# Nanobody design review: protein-L-isoaspartate O-methyltransferase

The target was protein-L-isoaspartate O-methyltransferase from Euryarchaeota, a member of an enzyme family that repairs damaged proteins.

Target sequence: MAKEGRKGQDHSAPRRFPVHSDVREKSAQRRLADSVRHHPEVTDPRVVEAIAKVPRTLFVPLEQRMRALDDAALPIGDAQTISAPHMVAIMSSVLRLAPGHRVLEVGTGSGYHAAVLAEMVGPAGRVFSVETVPRLAERARRDLDAAGYPEVVVVQGDGGLGLPGEAPFDRISIAAACPDIPDPLLAQLKVGGRMVVPYGQKDCTLITIDRTEDGYTTTDHGRCLFVPLTGRYGAATAPASGSTHP

Starting nanobody: QVQLQESGGGLVQAGGSLRLSCTTSGFAFSVYLMSWFRQAPGEEREFVGAISSSGGSTDYADSVEGRFTISRDNAKNTFYLQMNSLKTEDTAVYYCARRIISGGRRRPPSSYDVWGQGTQVTVSS

This is the structural model for those sequences.
Amino acid sequence: MAKEGRKGQDHSAPRRFPVHSDVREKSAQRRLADSVRHHPEVTDPRVVEAIAKVPRTLFVPLEQRMRALDDAALPIGDAQTISAPHMVAIMSSVLRLAPGHRVLEVGTGSGYHAAVLAEMVGPAGRVFSVETVPRLAERARRDLDAAGYPEVVVVQGDGGLGLPGEAPFDRISIAAACPDIPDPLLAQLKVGGRMVVPYGQKDCTLITIDRTEDGYTTTDHGRCLFVPLTGRYGAATAPASGSTHP
Amino acid sequence: QVQLQESGGGLVQAGGSLRLSCTTSGFAFSVYLMSWFRQAPGEEREFVGAISSSGGSTDYADSVEGRFTISRDNAKNTFYLQMNSLKTEDTAVYYCARRIISGGRRRPPSSYDVWGQGTQVTVSS
């Protein structure tokens, strides 16, 4: 039998059915990771290895599966997208992640970027991810569990408020367009910490903001496109849906 | 709501001094680069000077270098222009403006996303 040679697929059947042993899919994940390496801002080879390891196919809807390992943004429902792998790689590289970091992600979306962040920070670190849309948060929790990242904490809520109870963070990654930087997120960044954010409405400039003893400094990393951040500064809760309006 | 409000303009004799203030609200002031521009009647807006988000770096137009000083107080969300040795050619409406990107000292007005309403400075001979 041509596919014989391993103890069968992982069919011992917990409620989750990970699809992590497909040799063709793992080869395709490696090719995807290798392809993003050539982008100028992908400067951390550990990001490339994380992309090769994280099973991106588990984070897309079935109708997008044929394209899951293309370097492209894909629709995931609720007017949201899973970011293109090269964008995930650029954002993760410019963050300057390290093992042990506490990382806040704003805009969980599919959960894919959260999994990449989890690989980067390792078992000594922690990823907290906030998603406004309840259905996306629930799906991301399931998909993260199935992909082997149950340690990622997904919280449904207004990401612009951060997570004060888990603050401060070494790194903050904002996966949504911000025409104005949320004050709570700046306050929750450690001195010496860094945040990455798409600055603008839809056609954005990707920037990093470093917190120093005396304030903040900002670096330009080029153009990008993101869906708008939703919720309100200072509000206890965000609107449940309609996240693409201000 | 994001707001920038200039104040401190007025009439002054040549050789005199004025201090302009730009009071801001509704945004994270400390991460923005701030600039002063001015516009004389019939002219385009002209760069006066800029200050980095931390206050550690400044840039000035050649016409005001050595006479004007820009400063900021991030605790008060306020940005200042001290104008000394004023000349009649300094007569203009003065605007404060913000931008997020730190690179580059001089940028065209299109790089700034929020502007104040302006304050008139008139220098009499």
């Amino acid at each position: 039998m041509a596919k014989e040679g391993r103890k069968g697929q992982d069919h011992s059947a917990p409620r989750r059915f990970p699809v992590h042993s497909d040799v063709r899919e793992k080869s395709a994940q490696r090719r995807l990771a290798d392809s993003v390496r050539h982008h100028p801002e992908v400067t951390d080879p550990r990001v490339v290895e994380a992309i090769a390891k994280v099973p991106r196919t588990l984070f897309v809807p079935l109708e997008q599966r044929m394209r899951a390992l293309d370097d492209a943004a894909l629709p995931i429902g609720d007017a949201q997208t899973i970011s293109a792998p090269h964008m995930v790689a650029i954002m993760s590289s410019v963050l300057r992640l390290a093992p042990g970091h506490r990382v806040l992600e704003v805009g969980t979306g599919s959960g894919y970027h959260a999994a990449v962040l989890a690989e980067m920070v390792g078992p000594a670190g922690r990823v907290f991810s906030v998603e406004t849309v309840p259905r996306l948060a629930e799906r991301a929790r399931r998909d993260l569990d199935a992909a082997g990242y149950p340690e990622v904490v997904v919280v449904q809520g207004d990401g612009g408020l951060g997570l004060p109870g888990e603050a401060p963070f070494d790194r903050i990654s904002i996966a949504a367009a911000c025409p104005d930087i949320p004050d709570p997120l700046l306050a929750q960044l450690k001195v010496g910490g860094r945040m990455v954010v798409p600055y603008g409405q839809k056609d954005c400039t990707l920037i990093t903001i470093d917190r120093t003893e005396d304030g903040y400094t900002t670096t330009d990393h080029g153009r990008c496109l993101f869906v708008p951040l939703t919720g309100r500064y200072g509000a206890a809760t965000a609107p449940a849906s309609g996240s693409t309006h201000p | 709501q994001v707001q920038l409000q200039e104040s401190g303009g007025g009439l002054v004799q040549a050789g005199g001094s004025l201090r302009l203030s730009c009071t801001t609200s509704g945004f994270a002031f400390s991460v923005y680069l701030m600039s002063w521009f001015r516009q004389a009647p019939g002219e385009e807006r002209e760069f006066v000077g800029a200050i980095s988000s931390s206050g550690g770096s400044t840039d000035y137009a050649d016409s005001v270098e050595g006479r004007f000083t820009i400063s900021r107080d991030n605790a008060k969300n306020t940005f200042y222009l001290q104008m000394n040795s004023l000349k009649t050619e300094d007569t203009a409406v003065y605007y404060c403006a913000r931008r997020i990107i730190s690179g580059g000292r001089r940028r065209p007005p299109s790089s700034y996303d929020v502007w104040g309403q302006g304050t008139q400075v008139t220098v009499s001979s």

The site combined a strand surface (Tyr199, Ile207, Tyr216, Thr218, Asp220) with a loop and helix carrying Asp180, Ile181, Asp183 and Leu186. Numbering is sequential along each chain and follows no antibody scheme. All structures and binding effects described here were computed rather than measured. Each round mutated the working design, the best one up to that point, and was judged against it.

## CDR1 and its neighboring loops

Round 1 introduced A28H in CDR1, which was disfavored by the calculation. Binder Ala28 had lain at the edge of target Ile181, Asp183 and Leu186. The variant could not be placed reliably, perhaps because an imidazole ring needed more room than a methyl group.

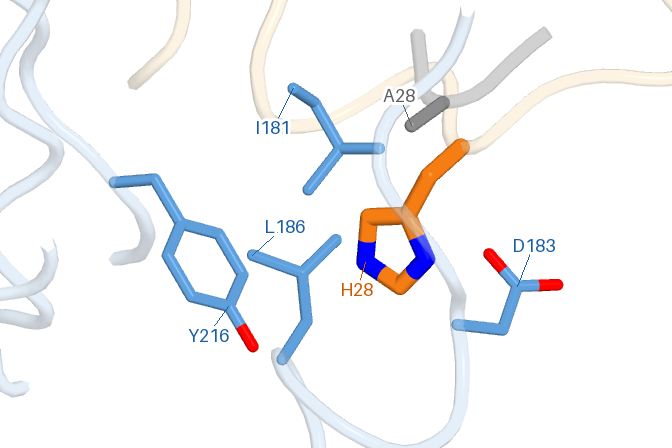
A28H beside target Ile181, Asp183 and Leu186, with the old side chain gray, the new one orange and target residues blue. Throughout, dashed lines are the polar contacts of just the one model drawn; the text counts only contacts that most of the models share.

Round 2 combined S53D in CDR2 with R98K and I100F in CDR3, for a predicted loss. Binder Ser53 had hydrogen-bonded to the target's Tyr216 backbone, Arg98 had formed a salt bridge with target Asp180, and Ile100 had rested against target Tyr199 and Ile207. Despite retaining charge at 98 and hydrophobicity at 100, the variant had no dependable pose, and no single mutation could be blamed.

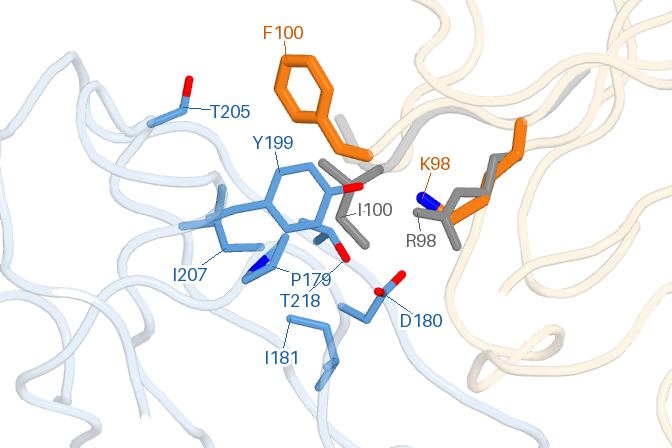
I100F and R98K, overlaid on the earlier pose, near target Asp180, Tyr199 and Ile207.

In round 3, V31Y and Y32M in CDR1 with S102Y in CDR3 underperformed in silico. Binder Val31 had nestled against target Leu186 and Tyr216, Tyr32 had met target Tyr199, and Ser102 had hydrogen-bonded to the target's Thr218 backbone. The new tyrosines may have crowded the interface, though their placement was uncertain.

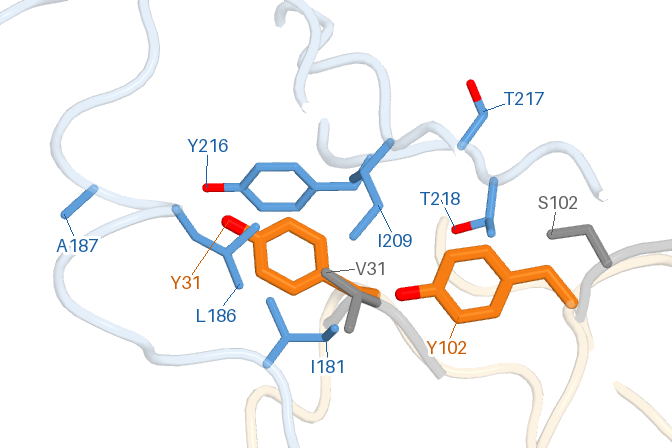
V31Y and S102Y, overlaid on the earlier pose, near target Leu186, Tyr216 and Thr218.

Round 4 joined Y32M to the CDR3 mutations I100N and I101V, and predicted affinity decreased. The original binder residues had covered target Tyr199, Ile207 and Asp220. No reliable complex emerged. Putting polar asparagine on a hydrophobic patch was one plausible cost among several.

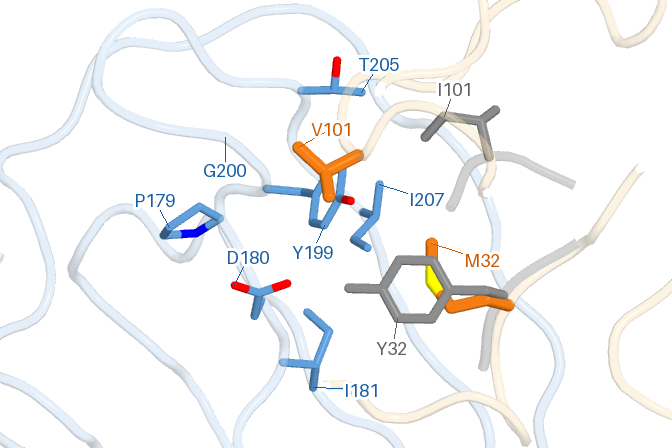
I101V and Y32M, overlaid on the earlier pose, near target Asp180, Tyr199 and Ile207.

Y32W alone, in round 5, was inferior by the score, so the starting sequence remained the working design. Binder Tyr32 had leaned on target Tyr199, whereas the tryptophan variant found no convincing position. An aromatic ring was apparently not enough, and tyrosine's size or hydroxyl may have mattered.

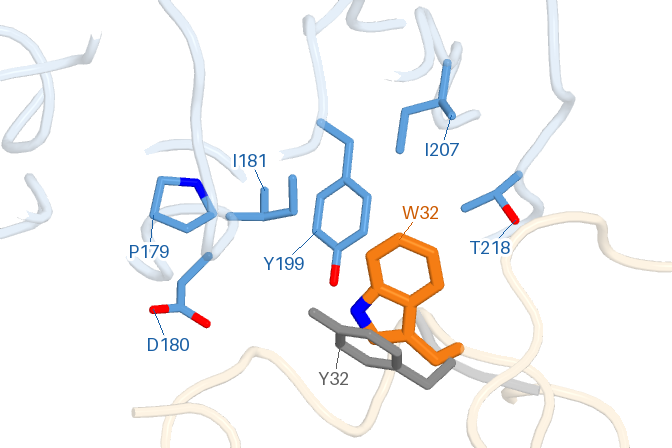
Y32W near target Asp180, Ile181 and Tyr199.

## Around target Tyr216 and along CDR3

Round 6 made S54N in CDR2, a predicted gain that was carried forward. Binder Ser54 had grazed target Tyr216, while Asn54 grazed target Asp214. The longer amide may have suited that polar loop, but so faint a contact explained little.

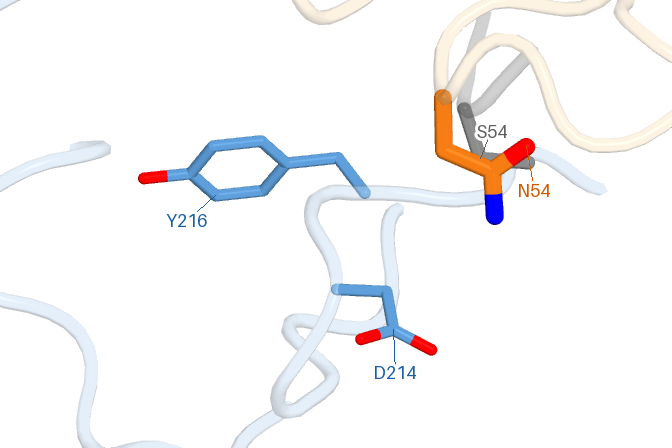
S54N beside target Asp214 and Tyr216.

Round 7 tried S30E in CDR1 and produced a large predicted loss. Binder Ser30 had only brushed target Tyr216, and the variant had no trustworthy pose. Glutamate added negative charge near an acidic site, but the contacts did not establish a cause.

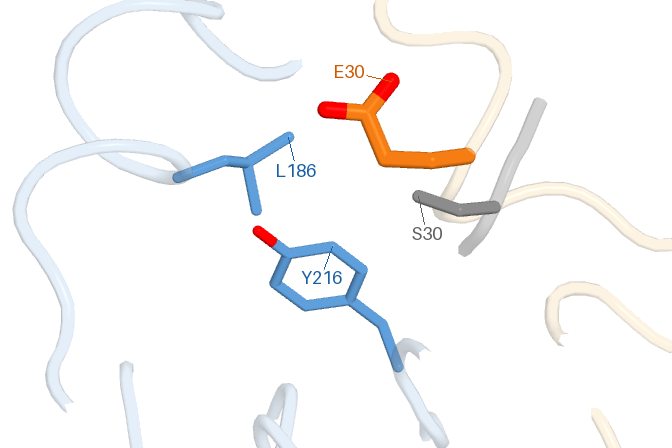
S30E near target Leu186 and Tyr216.

G103S in CDR3, tested in round 8, was favored by the calculation and entered the working design. Neither residue held a steady contact with the target. Serine may have restricted the loop's flexibility, but the contacts offered no explanation.

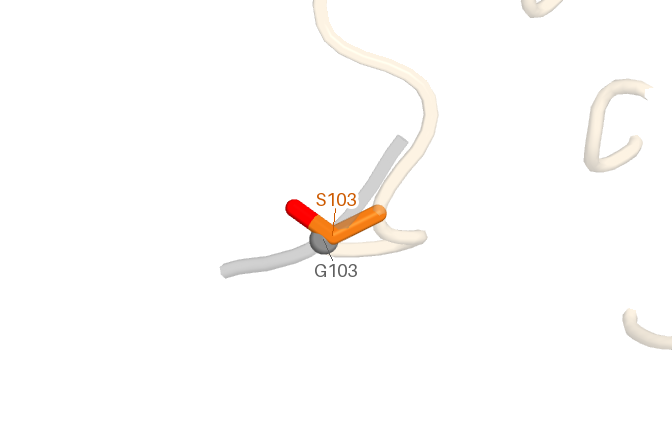
G103S, with no target residue close enough to draw.

With V31F in CDR1, in round 9, predicted affinity decreased sharply. Binder Val31 had fitted against target Leu186 and Tyr216, and the variant could not be positioned with confidence. Since phenylalanine is also hydrophobic, the result suggested a size limit, consistent with the earlier variant containing V31Y.

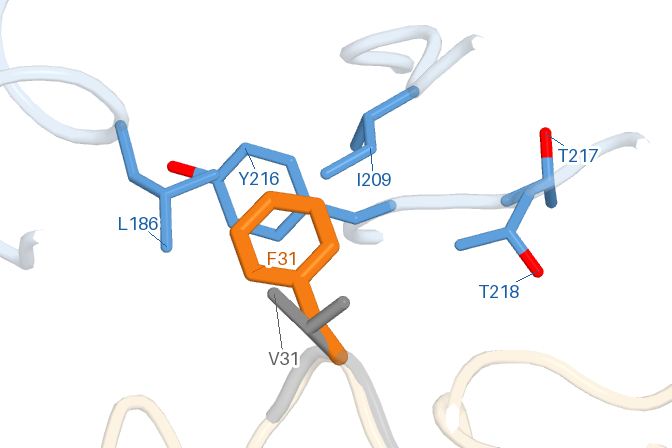
V31F, overlaid on the earlier pose, near target Leu186, Ile209 and Tyr216.

Round 10 changed all three CDRs with A28V, N54H and D113R, and was strongly disfavored by the calculation. Binder Ala28 and Asn54 had made only glancing contacts, but Asp113 had hydrogen-bonded to target Tyr199. Arginine could not accept that bond as a carboxylate does, making it a suspect, although its effect was not isolated and the pose was unresolved.

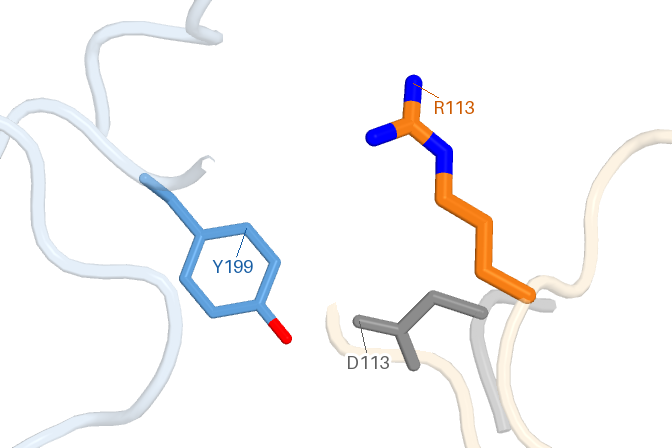
D113R, overlaid on the earlier pose, beside target Tyr199.

I101N in CDR3, in round 11, underperformed in silico by a wide margin. Binder Ile101 had lain against target Asp220, yet a polar replacement gave no reliable complex. Isoleucine's branched, nonpolar shape may have supported the packing or the loop itself.

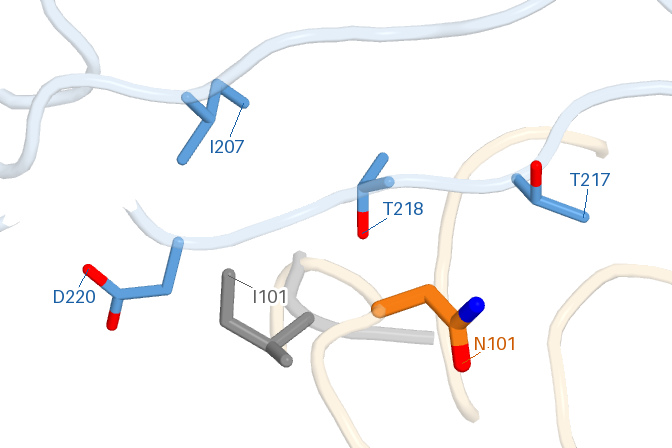
I101N near target Ile207, Thr218 and Asp220.

## Around target Asp180 and Tyr199

Round 12 introduced F27N in CDR1, which outperformed the working design in silico and was kept. Binder Phe27 had scarcely reached target Asp180. Asn27 hydrogen-bonded to it through both side chain and backbone, and lay against target Asp183 and Tyr233. A small hydrogen-bond donor probably suited this acidic patch better than a phenyl ring.

Nearby, binder Val2 gained contact with target Asp180, while binder Ala28 settled against target Ile181 and bonded through its backbone to target Asp183. A hydrogen bond between binder Tyr32 and target Tyr199 was lost.

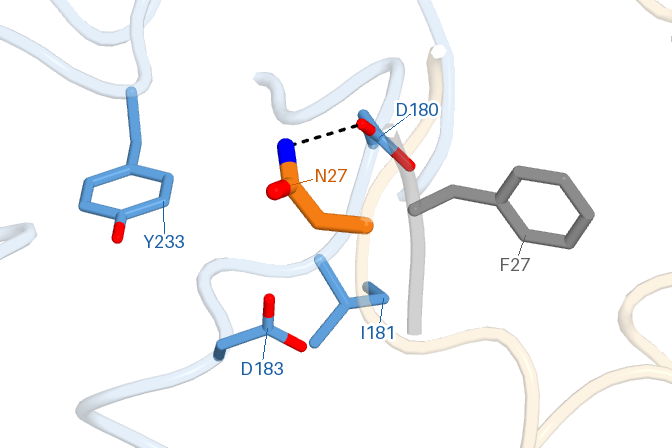
F27N among target Asp180, Ile181, Asp183 and Tyr233.

Round 13 combined G26Y in CDR1 with I100Q and D113I in CDR3, and was far inferior by the score. Binder Gly26 had skimmed target Asp180, Ile100 had contacted target Tyr199, Ile207 and Thr218, and Asp113 had hydrogen-bonded to target Tyr199. Added bulk, reduced hydrophobic packing or the missing carboxylate could each have left the variant without a clear pose.

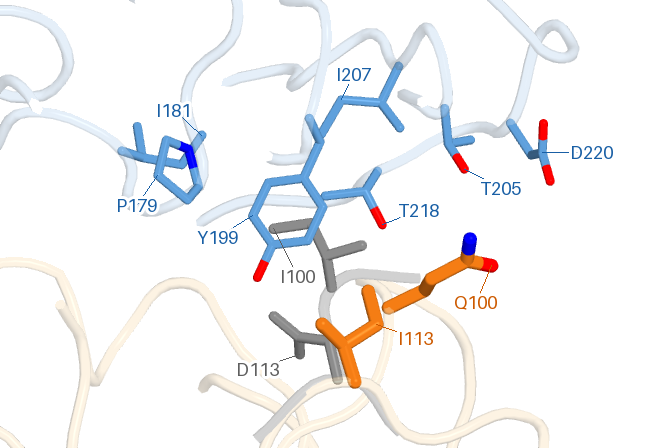
I100Q and D113I, overlaid on the earlier pose, near target Tyr199, Ile207 and Thr218.

## The periphery of the binding loops

R106Y in CDR3, in round 14, left predicted affinity essentially unchanged and was not adopted. Neither side chain engaged the target steadily. Binder Ile100 and Ser102 gained packing against target Ile181 and Thr217, respectively, while their hydrogen bonds to target Thr218 gave way to a backbone-to-backbone bond from Ser102. These shifts may have cancelled out.

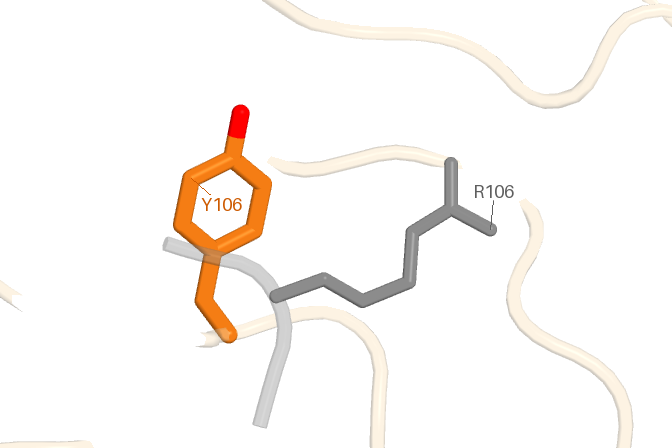
R106Y, with no target residue near enough to show.

Round 15 tested S52N in CDR2, which was neutral in the calculation, so serine stayed. Neither residue made a lasting target contact, consistent with a position outside the interface.

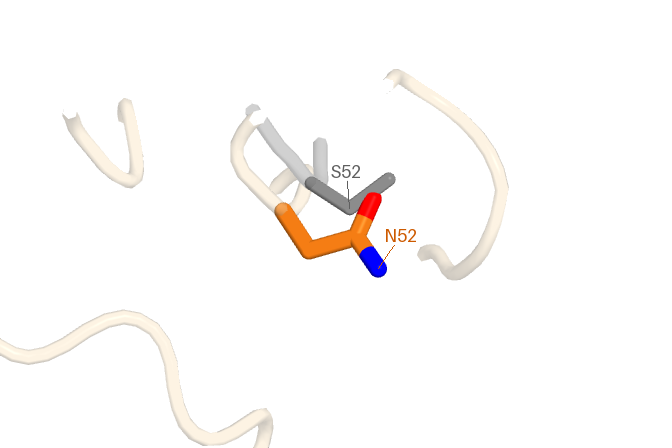
S52N, with no target residue within drawing range.

Round 16 brought together S30E and L33A in CDR1 and R99Q in CDR3; predicted affinity increased, and all three were kept. Binder Glu30 lay against target Tyr216, despite sitting near the like charge of target Asp183. Binder positions 33 and 99 had no steady target contacts before or after. Binder Tyr32 gained a hydrogen bond to the target's Ile181 backbone, and binder Ile100 and Ser102 gained packing against target Ile181 and Thr218, respectively. Binder Asn27 lost its packing against target Asp180 but kept its hydrogen bonds.

S30E alone had been strongly disfavored, so its effect appeared to depend on context. Its companion mutations, or the intervening G103S and F27N, may have adjusted the loops, and none of the three new mutations could be credited individually.

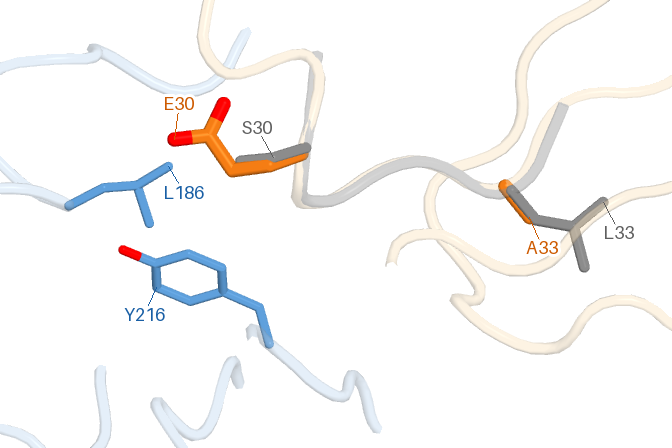
S30E and L33A, shown with target Leu186 and Tyr216.

## The whole interface

The round 16 design was the best overall and far superior to the start by the score. It carried F27N, S30E, L33A, S54N, R99Q and G103S, and its interface was predicted with confidence.

Final nanobody: QVQLQESGGGLVQAGGSLRLSCTTSGNAFEVYAMSWFRQAPGEEREFVGAISSNGGSTDYADSVEGRFTISRDNAKNTFYLQMNSLKTEDTAVYYCARQIISSGRRRPPSSYDVWGQGTQVTVSS

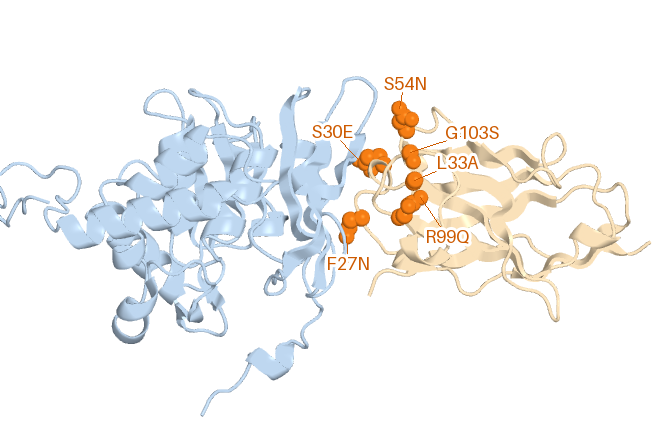
The final complex, with the target pale blue, the binder pale orange and side chains that differ from the start as orange spheres.

The predictions favored polar partners around target Asp180: a small amide at binder position 27, the hydroxyl of Tyr32 and a salt bridge from Arg98. They favored compact or branched aliphatic side chains at binder Ala28, Val31 and Ile100, covering the surface formed by target Ile181, Leu186, Tyr199, Ile207, Ile209 and Tyr216. Small hydroxyls at binder Ser53 and Ser102 reached the backbone of target Tyr216 and Thr218, while the carboxylate of binder Asp113 engaged target Tyr199.

Single mutations argued against larger rings at binder positions 28, 31 and 32, and against asparagine in place of Ile101. The case against replacing binder Ser53, Arg98, Ile100, Ser102 or Asp113 was less direct, resting on their contacts and on combined mutations. The calculation accepted Glu30 only alongside the other final mutations, so it favored keeping that set together over transferring the glutamate alone.